The target is a DUF6265 family protein from Flavobacteriaceae, and the binder is an 84-residue minibinder.

Target sequence: MRLLIPLLLLNWGLTHAQNTLQLEEGESSPNATLDGVAWIEGSWQGEALGGKVEEIWSPALGGSMMFSFKLVHDGKISFYEFGHIQEKDNTLVLQLKHFNGNLTGWETQKETVDFKLVKLEKDKVYFEGLTMEKLDGDEMQVSVVVGQEGKTKELVFNYRKYY

Starting binder sequence: SARKERLFAEIEELYERAHDTFYGSDDAEDDAEAYSLLLQVRDKAKELVALAEADGDDETLEEYYSYLRERSSGHVGGIALNAV

Predicted complex (target, then binder):
């Protein structure tokens, strides 16, 4: 009987690689401008979570690129997200809020969900727990960490540009 | 009423199944199933709240909103329980 347990543990660890990053304690967001994420502009669609997803990004104006997200099941809105990537303090932050299909919000008036910039590459931006990557063929992959009560999970959204 | 109690129990069962299915797997088909369960929770929650409001049943509303407060800040809870 061959003992493969150590090799399986190595393979198991490698197959669980994350697409997302976090800032380390004391680490600051790198300098960046919206020029580094301009490729995100456009209308994107895909399938995820048993439904249809759509994500629409505006061009930069006023130091901001706005977006909307919708998830649709059986012809009905499951929820929206609205937010932006904003230039602030010589770096970028992604901020959003969640809404029901009747546009009632989940977050309070002043509360946002914020993702600080961790790393910017030519075709890939890492915010804390949220990564957007440009792929070949007008495709984009968005990876986001979600969590509740000490459990976390990384979701992956595969988009293609919809025009 | 028995109907409101049944709806609440069904909500609790479906939510726990959705939560366990979602966080217990990385499989896209399990994610889709979890969200299908969450949509059922959302529909039942709307019915429960509508019934309790129509009956002036403040006790049921307080119990449900207490249940909701413990769970609504998470991703799974946000989908299912913030619809009301």
């Amino acid at each position: 009987m061959r003992l493969l347990i150590p090799l399986l543990l190595l393979n198991w660890g490698l197959t669980h690689a994350q697409n997302t990053l976090q800032l380390e304690e004391g680490e600051s967001s790198p300098n960046a401008t919206l020029d580094g994420v301009a490729w995100i502009e456009g209308s994107w669609q895909g399938e995820a979570l048993g439904g249809k997803v759509e994500e629409i990004w505006s061009p930069a104006l006023g130091g901001s690129m706005m977006f909307s997200f919708k998830l649709v099941h059986d012809g009905k809105i499951s929820f929206y997200e609205f937010g932006h990537i904003q230039e602030k303090d010589n770096t970028l932050v992604l901020q959003l809020k969640h809404f029901n299909g009747n546009l009632t919000g989940w977050e309070t008036q002043k509360e946002t969900v914020d993702f600080k910039l961790v790393k910017l590459e030519k075709d890939k931006v890492y915010f804390e727990g949220l990564t957007m990557e440009k792929l070949d063929g007008d495709e984009m992959q968005v990876s986001v960490v979600v969590g509740q009560e000490g459990k976390t999970k990384e979701l992956v959204f595969n988009y293609r540009k919809y025009y | 009423s028995a109907r409101k109690e049944r709806l609440f129990a069904e909500i609790e069962e479906l939510y726990e199944r959705a939560h366990d299915t979602f966080y217990g797997s990385d499989d896209a088909e399990d994610d889709a199933e979890a969200y299908s369960l969450l949509l059922q929770v959302r529909d039942k929650a709307k019915e429960l709240v509508a019934l309790a409001e129509a009956d002036g049943d403040d006790e049921t509303l307080e119990e449900y909103y207490s249940y909701l407060r413990e769970r609504s800040s998470g991703h799974v809870g946000g989908i299912a329980l913030n619809a009301v």

Nobody has measured binding here: every structure and every effect described below comes from a structure prediction model.

## Round 1: a loop histidine

What happens when H75, in the loop just before the binder's last helix, becomes serine (H75S)? Binding is predicted to stay about the same, so the starting design remains the running best. H75 packs against the target's V146, while S75 only grazes it. Since the smaller side chain costs nothing noticeable, that packing probably contributes little.

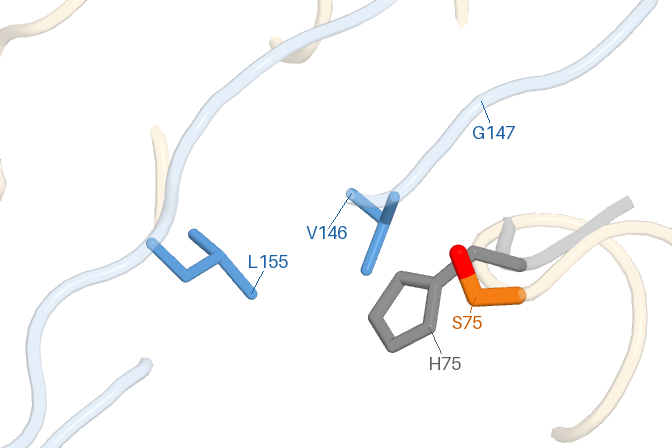
H75S, with the old side chain in gray, the new one in orange and the target's V146, G147 and L155 in blue. The close-ups each come from a single predicted structure, whose polar contacts are dashed; some don't hold up in repeat predictions, and the text doesn't count them.

## Round 2: three helices at once

Can the binder take Y15T in helix 1, A32F in helix 2 and G78W in helix 4 together? This trio is predicted to weaken binding greatly, and it is dropped. In the running best, Y15 hydrogen-bonds to the target's Q148, A32 lies lightly against L49 and G50, and G78 sits near W106. With the substitutions, the model no longer places the binder reliably. Two of them add large aromatic rings where there was almost no side chain, so crowding is a possible cause, but the round cannot say which change does the harm.

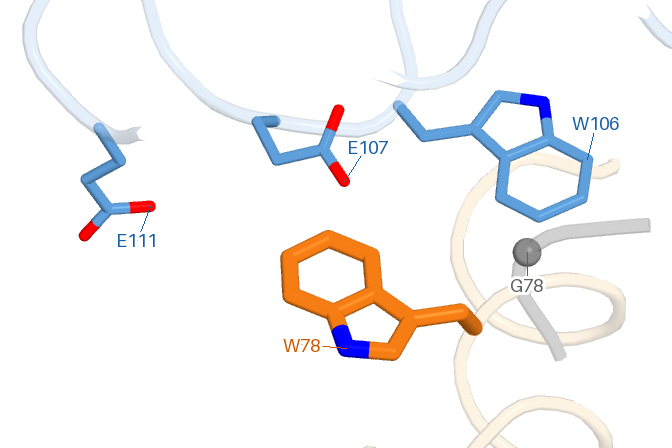
G78W beside the target's W106, E107 and E111.

## Round 3: a wider helix 2

Do D26E in a loop, L39W in helix 2 and A83G near the C-terminus help as a set? They are predicted to weaken binding, and the running best stands. W39 keeps L39's packing on the target's H73 and adds S78. E26 still only brushes K153, now with E154 nearby, and G83 stays loosely near N100, as A83 does. Nothing in these contacts explains the loss, and the three changes cannot be separated.

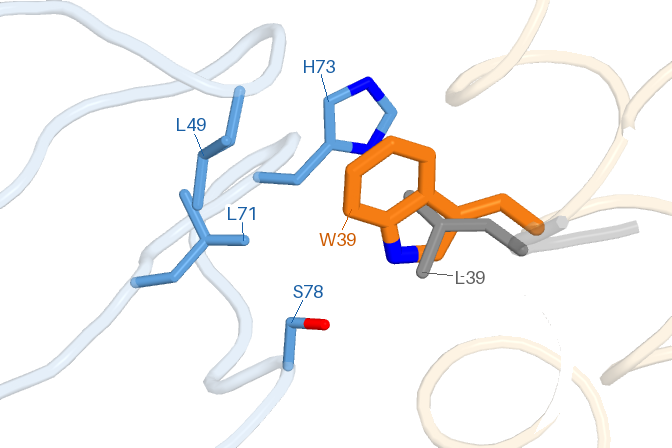
L39W near the target's L49, L71, H73 and S78.

## Round 4: like for like

What if three contact residues are swapped for relatives: H19Y and F22W in helix 1, and D31E in helix 2? The predicted binding is essentially unchanged, and the set is not carried forward. Y19 packs on the target's K151 as H19 does. W22 keeps F22's contacts with V146, K153 and L155 and reaches L49 too. E31 holds the salt bridge to K153. The pose shifts, however, and Y23 loses its packing on G147 and Q148. The even result may reflect how well aromatic character and negative charge are conserved.

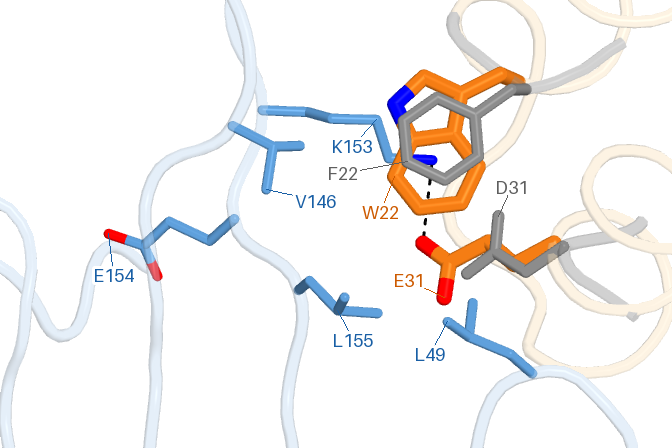
F22W and D31E around the target's L49, V146, K153, E154 and L155.

## Round 5: emptying position 22

How much rests on the ring of F22 in helix 1, if F22G removes it? A great deal, it seems: this single substitution is predicted to weaken binding severely, and F22 stays. F22 packs on the target's V146, K153 and L155, and its backbone hydrogen-bonds to K153. Without the side chain, the model finds no pose it trusts. The likely reason is the loss of a large nonpolar group facing V146 and L155.

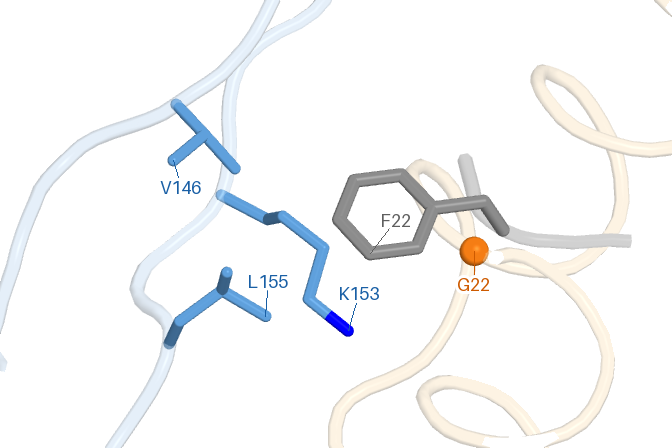
F22G, with the target's V146, K153 and L155.

## Round 6: emptying position 79

Does I79G, in the last helix, do the same kind of thing? No: binding is predicted to hold level, though the substitution is not kept. I79 packs on the target's F79 and W106, and G79 merely skims N100 and W106. The pose shifts, Y23's side chain gains a hydrogen bond to the backbone of Q148, and Y35 now packs on F79. Those new contacts may offset the lost nonpolar packing.

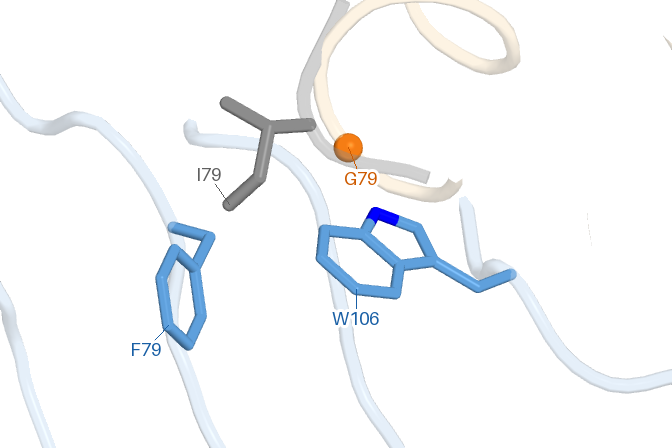
I79G next to the target's F79 and W106.

## Round 7: acids traded away

Can the binder give up two acidic residues, through D26F and D31Q, while taking A83L near its end? The combination is predicted to weaken binding drastically, and the running best is unchanged. D31 forms a salt bridge with the target's K153, D26 sits loosely near H16 and K153, and A83 lies close to N100. No reliable pose survives the swap. Losing negative charge opposite K153 is a plausible factor, since glutamine is neutral, but the two bulky additions could be equally to blame.

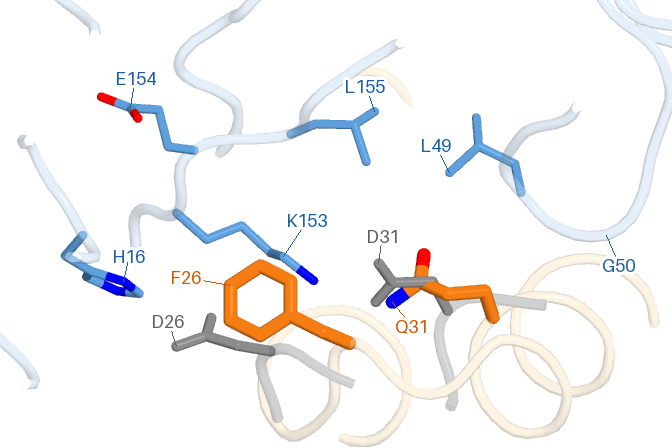
D26F and D31Q near the target's H16, L49, G50, K153, E154 and L155.

## Round 8: a missing hydroxyl

Does Y15 in helix 1 need its hydroxyl, or will Y15F do? Binding is predicted to be about equal either way, so nothing is carried forward. Y15 hydrogen-bonds to the target's Q148, whereas F15 has no lasting contact, and Y23 also stops packing on Q148. The hydrogen bond lost with the hydroxyl therefore looks dispensable in this design.

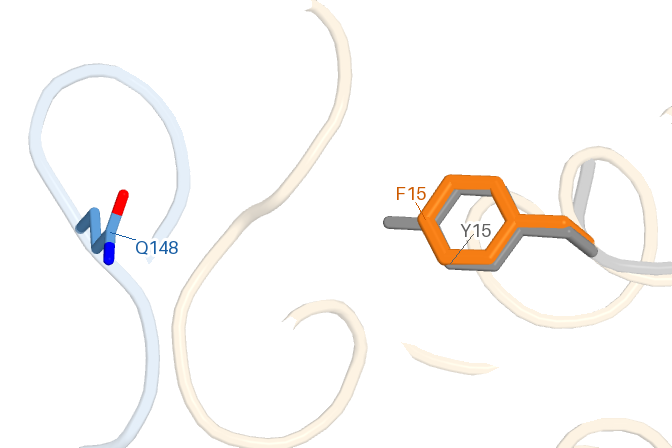
Y15F beside the target's Q148.

## Round 9: a side chain for a glycine

What does G74N do in the loop before the last helix? Very little overall: predicted binding is on a par with the running best, which stays in place. G74 only skirts the target's G147 and Q148, and N74 makes no steady contact. Several neighbors lose something as well: Y15 its hydrogen bond to Q148, Y23 its packing on Q148, and I79 its packing on F79. The contacts do not show why these losses go unpunished.

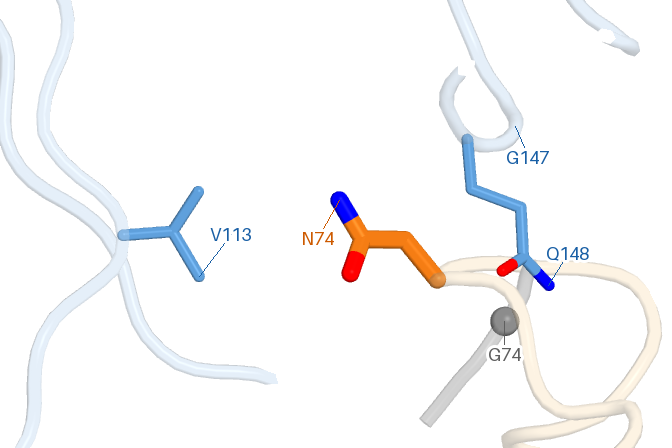
G74N near the target's V113, G147 and Q148.

## Round 10: two phenylalanines and a serine

What if Y23F in helix 1 and G77F in helix 4 join the H75S already seen alone? Together they are predicted to strengthen binding by a large margin, and all three are carried forward in a new running best. F23 keeps Y23's packing on the target's G147, Q148, K151, T152 and K153 and adds V146. F77 packs on V146 and Q148, where G77 offers only a backbone hydrogen bond to Q148. S75 just touches H98 and W106.

The pose also shifts: H19 now packs on Q148 and its side chain hydrogen-bonds to that residue's backbone, while F22 lets go of L155. H75S is neutral by itself in the starting design, so the gain more likely involves the phenylalanines, perhaps through added nonpolar contact with V146. Their shares cannot be split.

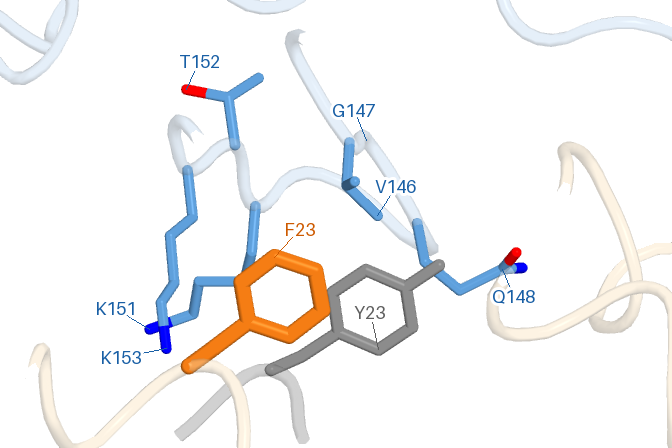
Y23F across the target's V146, G147, Q148, K151, T152 and K153.

## Round 11: shrinking position 23

Can the new running best accept F23A in helix 1, with S72L and A83N in loops? The set is predicted to weaken binding heavily, and it is rejected. F23 packs along the target from V146 to K153, but A23 touches only K151. L72 finds no steady partner. N83 does gain packing on N100 and W106 and a hydrogen bond to W106. Meanwhile H19 loses its contacts with Q148 and K151. The missing aromatic ring at position 23 is a reasonable suspect, though not an isolated one.

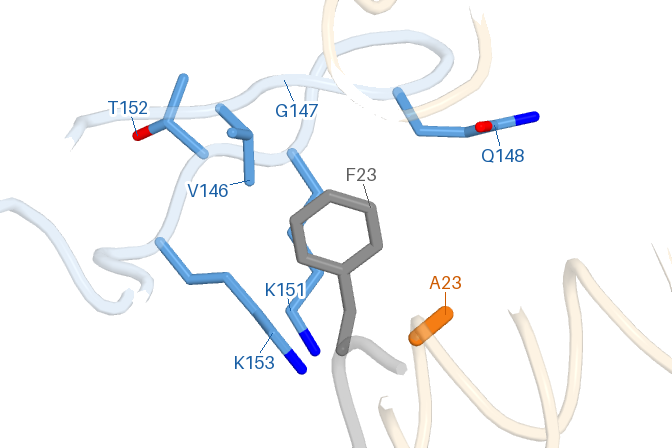
F23A, with the target's V146, G147, Q148, K151, T152 and K153.

## Round 12: trimming the nonpolar face

How does the binder fare with Y35F and L39V in helix 2 and F77N in helix 4? Much worse, by prediction, so the running best holds. F35 keeps the packing on the target's L71 and H73 but loses L49 and the hydrogen bond to S78. V39 no longer reaches H73. N77 trades F77's packing on V146 and Q148 for a hydrogen bond to Q148. Each change gives up some contact, and the sum of those losses may matter more than any one of them.

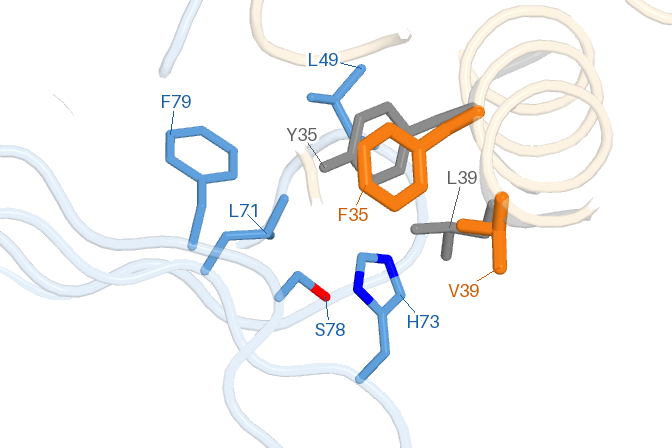
Y35F and L39V near the target's L49, L71, H73, S78 and F79.

## Round 13: position 15 again

In the running best, is Y15 any more important, as tested by Y15N? Apparently not: predicted binding is much the same, and Y15 is retained. Here Y15 hydrogen-bonds to the target's E149, and N15 makes no steady contact. H19 and Y35 also lose hydrogen bonds, to Q148 and S78. As the prediction barely moves, position 15 seems to sit at a forgiving spot.

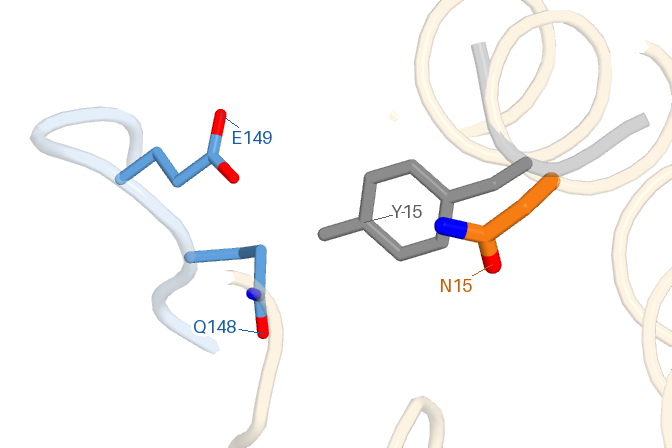
Y15N beside the target's Q148 and E149.

## Round 14: one more hydroxyl

What follows from A32L in helix 2, R69M in helix 3 and F77Y in helix 4? Binding is predicted to weaken sharply, and none of the three is kept. L32 packs on the target's G50 where A32 packs on L49. Position 69 has no steady contact before or after. Y77 loses F77's hold on V146 and Q148. A polar hydroxyl may suit the surroundings of V146 poorly, but A32L changes in the same round and could share the blame.

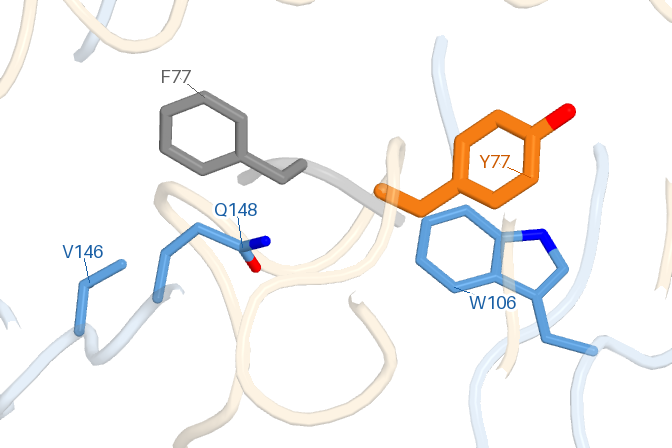
F77Y with the target's W106, V146 and Q148.

## Round 15: a loop acid removed

Does the loop residue D26 earn its place, or can D26G replace it? The two are predicted to bind about equally, and the running best is left alone. Both residues only brush the target's K153, and R71 loses its packing on E149. D26's negative charge is probably not doing much for K153 in this pose.

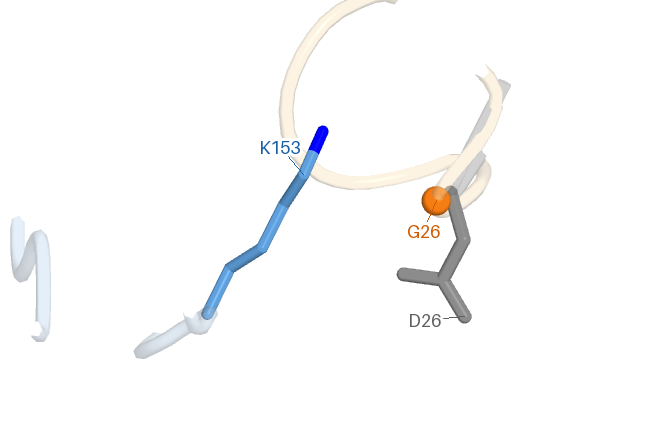
D26G near the target's K153.

## Round 16: a longer polar side chain

Would S73Q, in the loop before the last helix, reach the target better? It makes no real difference to predicted binding and is not adopted. The side chain of S73 hydrogen-bonds to Q148 and to the backbone of G147, and its own backbone bonds to Q148. Q73 keeps only that backbone bond, which may be the part that counts.

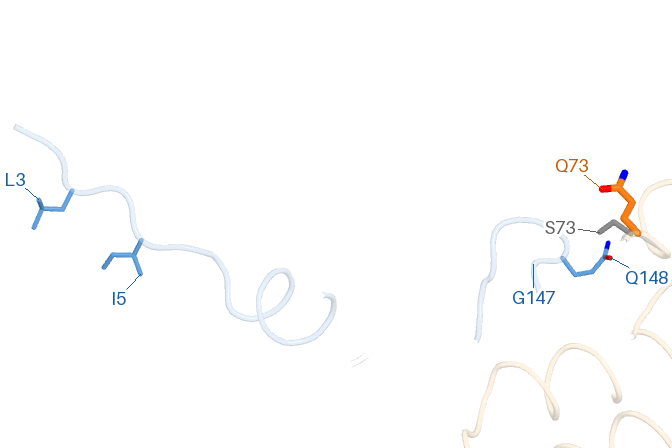
S73Q around the target's L3, I5, G147 and Q148.

## Round 17: a charge near the end

What does N82K do, close to the binder's C-terminus? Predicted binding stays level, and N82 remains. N82 packs on the target's W106, and its backbone hydrogen-bonds to N100. K82 keeps the packing but loses that bond, and Y35 loses its hydrogen bond to S78. Retained contact with W106 may explain the tolerance.

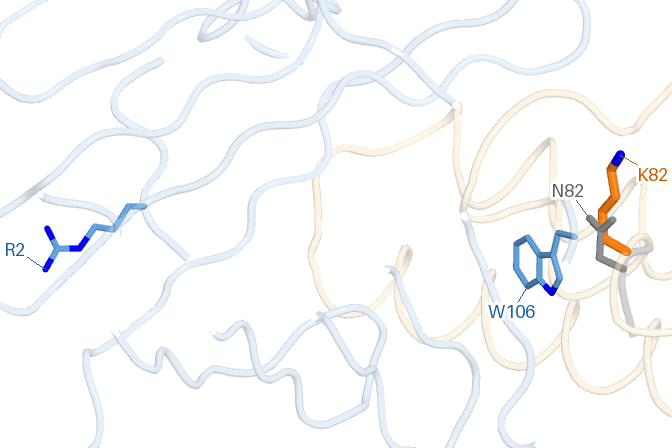
N82K near the target's R2 and W106.

## Round 18: tyrosine at 19, alone

What does H19Y in helix 1 do by itself in the running best? It is predicted to strengthen binding plainly, and it is carried forward. The side chain of H19 hydrogen-bonds to the backbone of the target's Q148 and packs on Q148 and K151. Y19 keeps all of this and extends both kinds of contact to E149. Y35 also gains packing on S78 and F79. A larger aromatic side chain that still hydrogen-bonds is a likely reason. In round 4, the same substitution came with two others in the starting design, and no gain appeared.

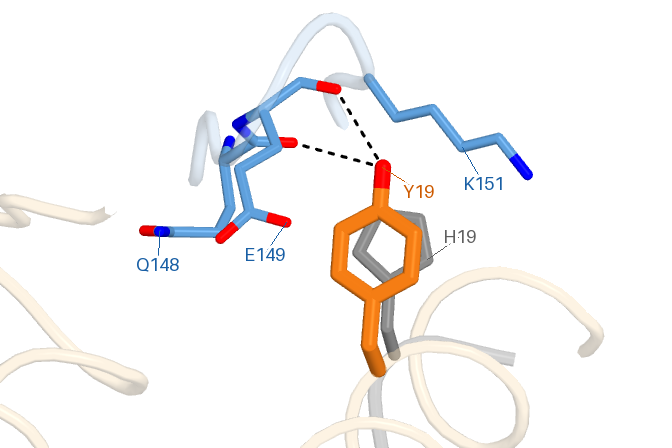
H19Y against the target's Q148, E149 and K151.

## The final design

The overall best is the round 18 design, which carries H19Y, Y23F, H75S and G77F and is predicted to bind far more strongly than the start.

Final binder sequence: SARKERLFAEIEELYERAYDTFFGSDDAEDDAEAYSLLLQVRDKAKELVALAEADGDDETLEEYYSYLRERSSGSVFGIALNAV

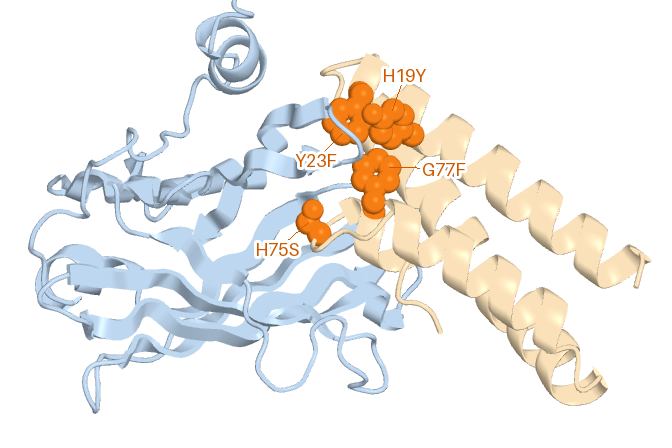
The whole final complex, with the target in pale blue, the binder in pale orange and the side chains that differ from the start as orange spheres.

## What this target wants from a binder

The predictions favor a binder that lays aromatic side chains along the target's stretch from V146 to K153. Position 22 has the clearest case: it needs a large aromatic, since glycine alone ruins the prediction while tryptophan is tolerated within a group. Tyrosine at 19 is the other choice supported by a substitution made alone. Phenylalanine at 23 and 77 is favored as a pair. Alanine at 23, and asparagine or tyrosine at 77, appear only in losing groups, so the case against them is suggestive.

Opposite the target's K153, an acid at 31 makes sense: aspartate and glutamate both keep the salt bridge, and neutral glutamine appears only in a failed group. In helix 2, Y35 and L39 cover L71 and H73, and every group that alters either one loses, though never with the cause isolated. Extra bulk at 32 has the same poor but uncertain record.

Positions 15, 26, 73, 74, 75 and 82 each accept at least one single substitution without a predicted cost, as does 79 in the starting design. They are better places to adjust other properties than to seek affinity. The things to avoid are emptying position 22 and, more tentatively, putting polar groups beside V146 or giving up the acid that faces K153.